# Substitutions in a helical minibinder against a Corynebacterium SMI1-KNR4 protein

The binder covered a surface of the Corynebacterium SMI1-KNR4 cell-wall protein made up of an acidic strand, a glycine-rich loop, an adjoining helix and a proline-containing loop. All structures and binding effects described here were computed rather than measured.

Target sequence: MINYEDFVGFDGSDFELGGLSPELLAEGFAFAPDWLPQDFKDFFLDYYSWTVNGTEILPPAPAVVWDNAQMHLFDNFREWYPDREDFYPIAKLNGASYLVFHRKSDGQVECGYYDFTDEAWYGGGPYESFEKWAYALLENKRD

Starting binder: MSEERKKLLDKFVEEKKSLHDEVYLIVKDAIENGDTSDEVKGTIMFLLSKISVLKDIINYLLQ

The two are predicted to dock like this:
């Protein structure tokens, strides 16, 4: 489980403490692929969002209602990459680079930074989970 | 963080979550019923102002 206290002092990290009720979480994730990892869904029981490295990690849904750039990100991603249903864009970086989930052919889900122009992982990934990615980011420390 | 400060933080976080849940339910109900009344809008704005104050208190406690 990702704990905001472990990221105290990590420059550019800001957790919005709170979280969605299980009912609202289920409504929000109804708009996203059903294969998204449980640790990612559970994250939003404790946090409304996480801003890190200038990007905002949001749940996929209109149920996070007052401004949800993730809805626009997901719709735009599906428009640009309509045949890539094996990916979910968690956040957009520069160019064709995203933080993503990727569902492998064996059904396992990996997480990390992926560049769609290079069709390659970068930043030390992929990682086995959202949690592993988050703590790898902490260990790699950006200055 | 002291044990007392952590207890206050947890209390304010729980209160903020409760207000967020209330806003979501009011907005959802208003959309489903087509309710655009000034009373519903005023209630939403009041709750959002309380959430904003709680966010500030929480951020202060985290410093």
């Amino acid at each position: 489980m990702i704990n905001y206290e472990d990221f105290v002092g990590f420059d550019g990290s800001d957790f919005e403490l709170g979280g969605l009720s299980p009912e609202l979480l289920a409504e929000g994730f109804a708009f996203a692929p059903d294969w998204l990892p449980q640790d990612f869904k559970d994250f939003f029981l404790d946090y409304y969002s996480w801003t890190v490295n200038g990007t905002e990690i949001l749940p996929p849904a209109p149920a996070v209602v007052w401004d949800n750039a993730q809805m626009h990100l997901f719709d735009n991603f599906r428009e640009w990459y309509p045949d890539r249903e094996d990916f979910y864009p968690i956040a957009k970086l520069n160019g064709a680079s995203y933080l993503v989930f990727h569902r492998k052919s064996d059904g396992q889900v990996e997480c990390g930074y992926y560049d769609f122009t290079d069709e390659a992982w970068y930043g030390g990934g992929p990682y086995e989970s959202f949690e592993k990615w988050a703590y790898a980011l902490l260990e790699n420390k950006r200055d | 963080m002291s044990e007392e400060r952590k207890k206050l933080l947890d209390k304010f976080v729980e209160e903020k979550k409760s207000l967020h849940d209330e806003v979501y339910l009011i907005v959802k109900d208003a959309i489903e019923n087509g309710d655009t009344s000034d009373e519903v809008k005023g209630t939403i704005m009041f709750l959002l102002s309380k959430i904003s104050v709680l966010k500030d208190i929480i951020n202060y406690l985290l410093q």

Each mutant was built from and compared with the reference, meaning the best design up to that point. Substitutions always refer to the binder.

## V13I/K17R/D21W

In the V13I/K17R/D21W mutant, predicted recognition of the target was poorer than in the starting design. Binder V13 had rested on target L17, binder K17 on target G18, and binder D21 had grazed target S21 and L24. The mutant could not be placed reliably, perhaps because tryptophan crowded the loop, and it was not retained.

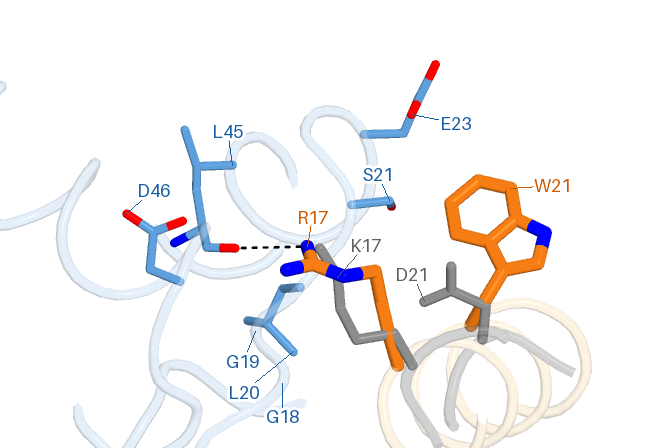
K17R and D21W beside target G18, G19, L20 and S21, with old side chains gray, new ones orange and target residues blue. Here and below, any dashes link polar atoms that lie close in one sampled model; only those that persist from model to model count as bonds in the text.

## D10E/E15L/K16Q

D10E/E15L/K16Q made the binder's predicted hold much tighter. Binder K16 had formed a salt bridge with target E16 and a hydrogen bond to the target L17 backbone, whereas glutamine only brushed both. Binder positions 10 and 15 made no stable contact before or after.

The pose shifted: binder K6 lost its salt bridge to target E5, while binder H20 gained packing against target E16 and hydrogen bonds to E16 and the G18 backbone. Removing the lysine may have freed target E16 for the histidine, although no substitution was tested alone. This mutant became the reference.

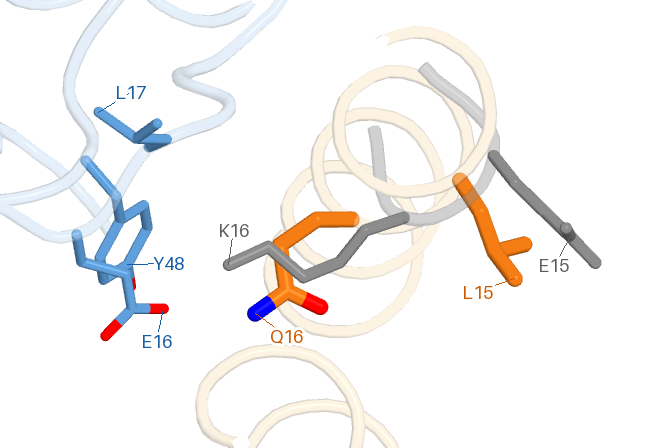
K16Q and E15L with target E16, L17 and Y48.

## K7E/I31K/G42A

K7E/I31K/G42A was predicted to be favorable for binding. Binder I31 had skimmed target P62, A63 and W66, and the lysine instead lay lightly against target D67, whose negative charge may suit it. Binder positions 7 and 42 stayed without lasting contacts. Binder V23 and V27 gained packing against target P62 and D67, respectively, while binder H20 lost its bond to the target G18 backbone. These substitutions were carried into the new reference.

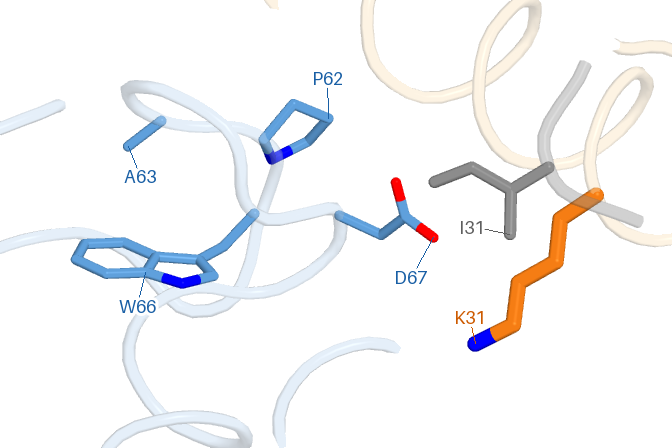
I31K with target P62, A63, W66 and D67.

## L25I/V27T/N59E

In L25I/V27T/N59E, modelled recognition was poorer than in the reference, which was kept. Binder position 25 still met target L24, and position 27 kept target P62 but exchanged D67 for W66. Binder N59 had scarcely reached target D14, and glutamate now put a like charge beside it, making repulsion a plausible contributor.

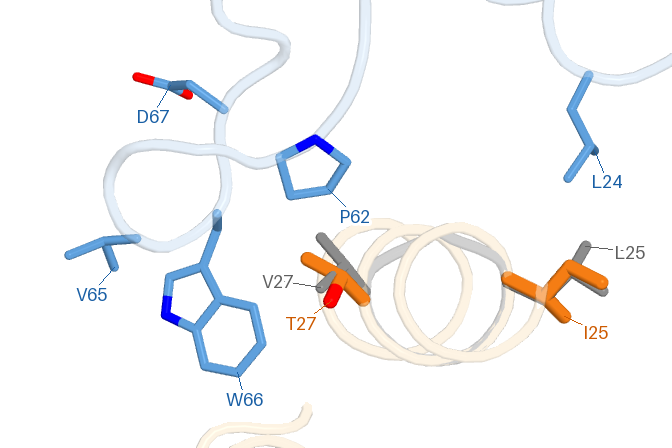
V27T and L25I with target L24, P62, W66 and D67.

## D21Y/K55S/L62K

D21Y/K55S/L62K left the predicted hold much looser. In the reference, binder D21 hydrogen-bonded to the side chain and backbone of target S21, binder K55 paired with target D14, and binder L62 leaned on target Y4. No dependable pose emerged, possibly because each new side chain lacked the chemistry its predecessor had supplied.

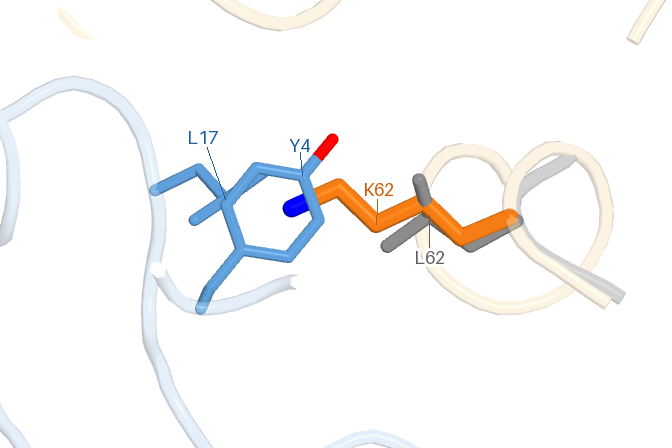
L62K, overlaid on the reference pose, with target Y4 and L17.

## H20L/K28A/L62V

The computed effect of H20L/K28A/L62V on binding was strongly unfavorable. Binder H20 had hydrogen-bonded to target E16 and the G19 backbone, and binder K28 had formed a salt bridge with target E27. Leucine and alanine side chains cannot make these bonds, and valine has less reach toward target Y4. The mutant's placement was uncertain, so these explanations remained inferences.

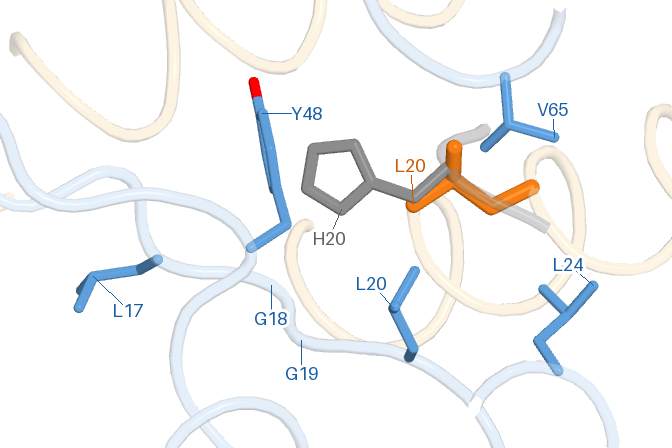
H20L with target L17, G18, G19 and Y48.

## H20I/I51R/I58L

In H20I/I51R/I58L, predicted recognition was far poorer. Binder I20 kept contact with target Y48 but lost the histidine's hydrogen bonds. Binder position 58 eased away from target L17, which binder L62 now met, and binder K17 and D21 lost some loop contacts. Binder R51 gained a salt bridge to target E16, which isoleucine had only grazed, and contact with target Y48, but these evidently did not compensate.

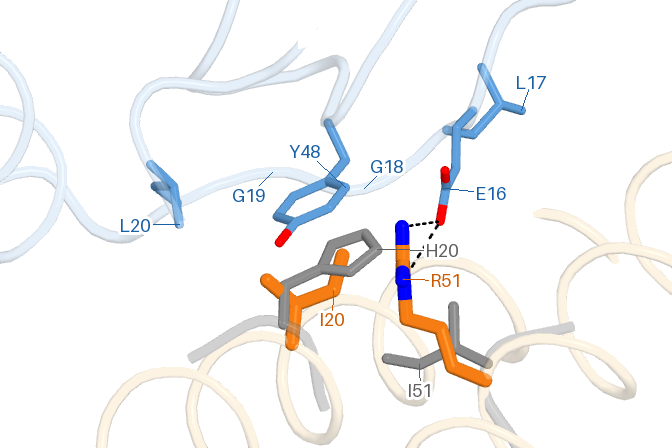
H20I and I51R with target E16, G18, G19 and Y48.

## L9A/K28L/I51F

With L9A/K28L/I51F, the modelled hold was looser. Binder position 28 lost its salt bridge to target E27, and position 9 its slight contact with target Y4. Binder Y24 lost hydrogen bonds to target L24 and E27, and binder V23 left target P62. These losses apparently outweighed new packing, including binder F51 against target Y48 and binder K41 against target W66.

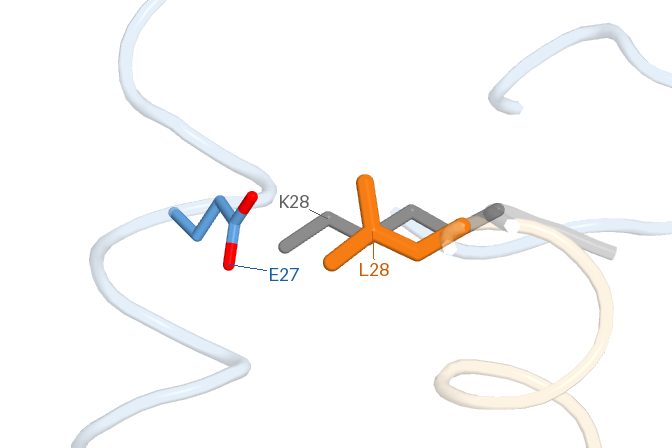
K28L with target E27.

## K17E/Y24F/L25F

K17E/Y24F/L25F was predicted to be highly unfavorable. Binder K17 had lain along target G18 to L20 and bonded to the L45 backbone. Binder Y24 had hydrogen-bonded to target E27 and the L24 and G28 backbones, while binder L25 touched target L24. The mutant had no reliable pose. Charge reversal near an acidic surface and loss of the tyrosine hydroxyl were both plausible causes.

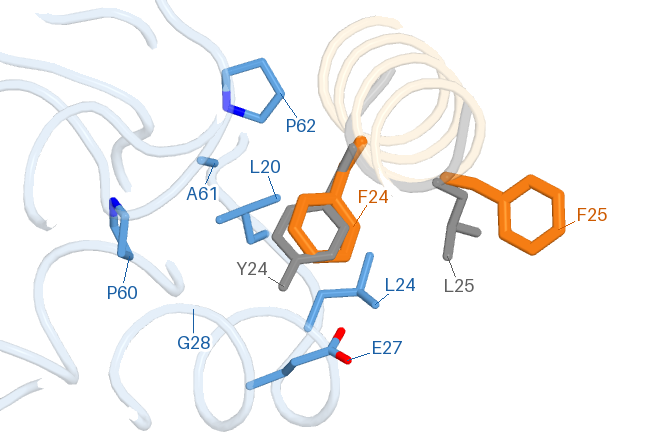
Y24F and L25F, overlaid on the reference pose, with target L24, E27, G28 and P62.

## H20T/Y24W/K31N

In H20T/Y24W/K31N, computed recognition fell far below the reference. Binder Y24 had nestled among target L20, L24, E27, A61 and P62, where tryptophan may not fit. Threonine may be too short to reproduce the bonds of binder H20, whereas binder K31 had little contact to lose. The new contacts could not be established.

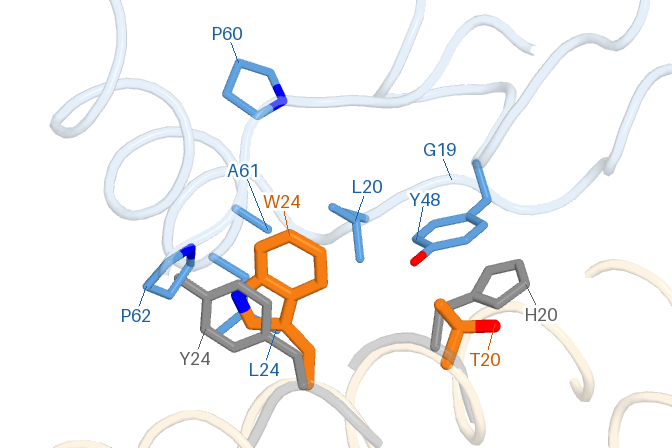
Y24W and H20T with target G19, L20, L24, Y48 and P62.

## Q16L/K31G/K55R

Q16L/K31G/K55R greatly loosened the predicted hold. Binder Q16 and K31 had made only glancing contacts, and arginine preserved the charge with which binder K55 engaged target D14. The mutant nevertheless lacked a trustworthy pose, which the earlier contacts did not readily explain.

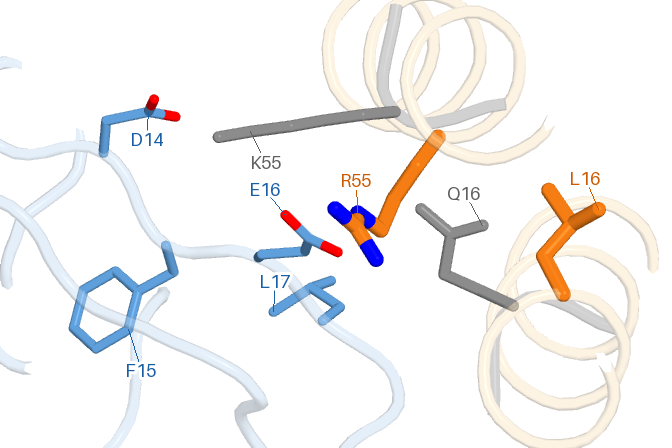
K55R and Q16L, overlaid on the reference pose, with target D14, E16 and L17.

## K17G/H20R/D21E

The prediction for K17G/H20R/D21E was strongly unfavorable. The original residues had together gripped the target loop from G18 to S21. Glycine removed a side chain and may have weakened the helix, while the longer arginine and glutamate may have misplaced their polar groups. No bound arrangement was well supported.

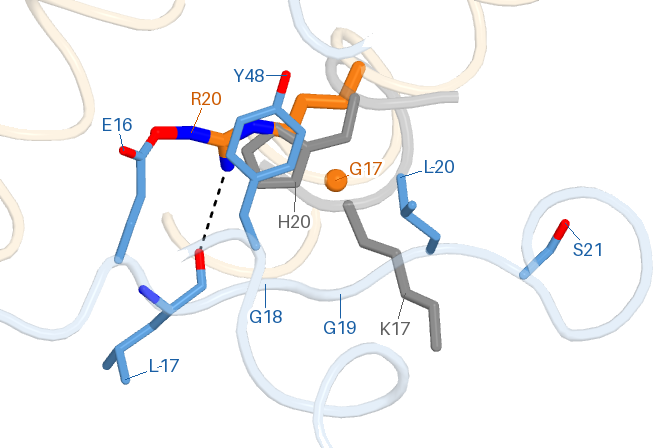
H20R and K17G with target E16, G18, G19 and Y48.

## K17R/D21E/L25G

In K17R/D21E/L25G, expected recognition was far poorer. Binder R17 kept much of the lysine's contact, but binder E21 lost the aspartate's hydrogen bonds to target S21, and binder G25 no longer reached target L24. Binder H20 switched its backbone bond from target G19 to G18, and binder Y24 left target L20. Charge alone thus appeared insufficient to preserve the loop contacts.

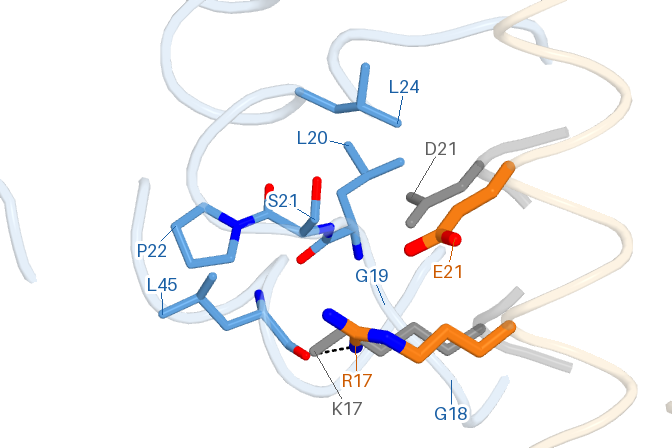
K17R and D21E with target G19, L20, S21, L24 and L45.

## K17M/H20Y/V27Y

K17M/H20Y/V27Y gave a much looser computed hold. Methionine could not replace the bond from binder K17 to the target L45 backbone. The tyrosines may have been too bulky where binder H20 had met target E16 and Y48, and where binder V27 had met target P62 and D67. The pose remained unresolved.

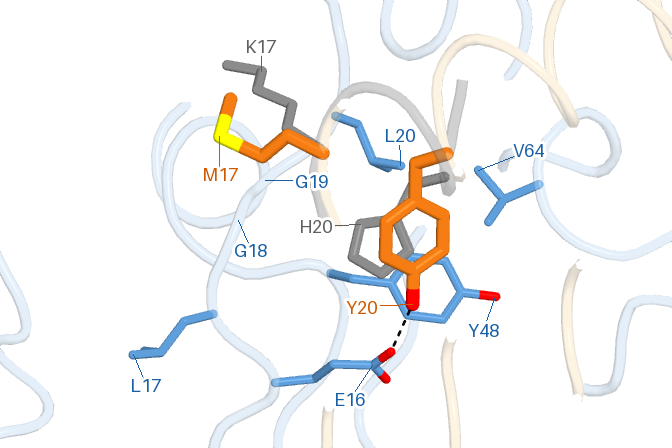
H20Y and K17M with target E16, G18, G19 and Y48.

## H20Y/Y24E/K55E

H20Y/Y24E/K55E was modelled as highly unfavorable for binding. It replaced binder H20 and introduced acids where binder Y24 had met target E27 and binder K55 had met target D14 and E16. Repulsion and lost aromatic packing were likely contributors, though no credible pose was available to confirm this.

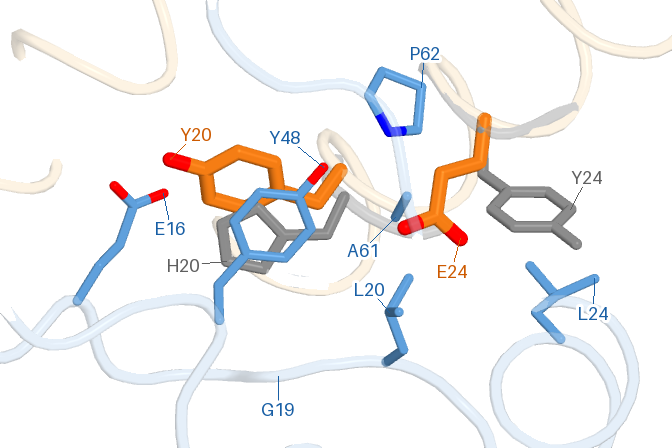
H20Y and Y24E, overlaid on the reference pose, with target E16, L24, Y48 and P62.

## K17W/Y24I/K31N

In K17W/Y24I/K31N, predicted recognition was far poorer than in the reference. Isoleucine lacked the ring and hydroxyl with which binder Y24 had spanned target E27 and P62, and tryptophan may have fitted the target's glycine-rich loop less well than flexible lysine. Binder K31 had only brushed target D67. The mutant could not be positioned with confidence.

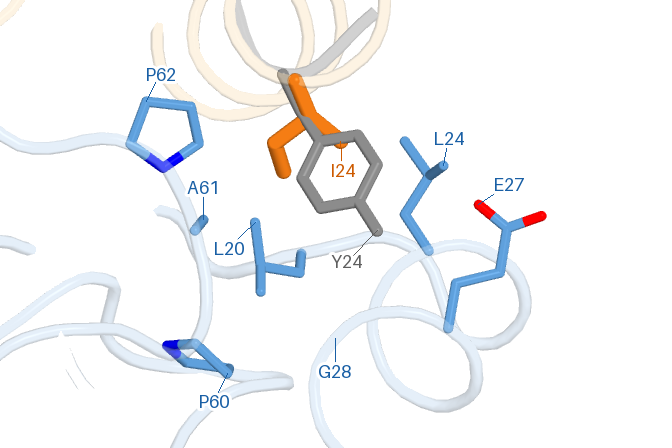
Y24I with target L20, L24, E27 and P62.

## The resulting design and the target's preferences

The best design combined D10E/E15L/K16Q with K7E/I31K/G42A. Its interface was confidently modelled, and its predicted binding was far better than that of the start.

Final binder: MSEERKELLEKFVELQKSLHDEVYLIVKDAKENGDTSDEVKATIMFLLSKISVLKDIINYLLQ

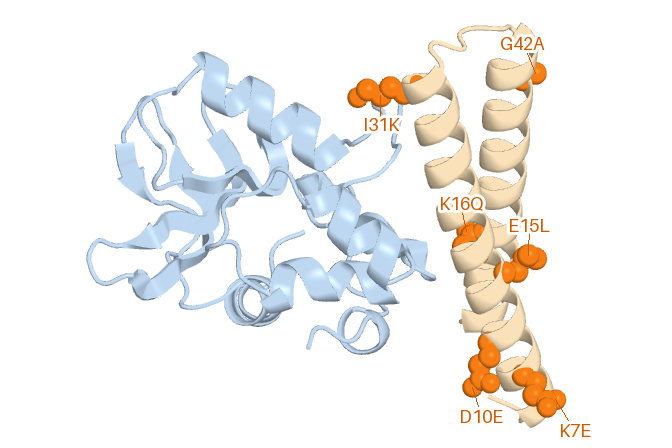
The final complex, with the target pale blue, the binder pale orange and side chains that differ from the start as orange spheres.

The predictions favored keeping a central group on the binder's first helix: flexible, positive K17 along the glycine-rich loop, H20 bonded to target E16 and G19, short, acidic D21 at target S21, and Y24 with both ring and hydroxyl between the target helix and P62. Around these, they favored binder lysines at 28 and 55 facing target E27 and D14, and aliphatic binder residues at 13, 23, 25, 27, 58 and 62.

The gains came with peripheral substitutions, accompanied by new contacts from unchanged residues. Because substitutions were always grouped, preferences at single positions remained inferences. With that limit, the predictions favored avoiding acids opposite the target's acidic residues, resized side chains in the central group, and the exchange of its hydrogen bonds for hydrophobic bulk.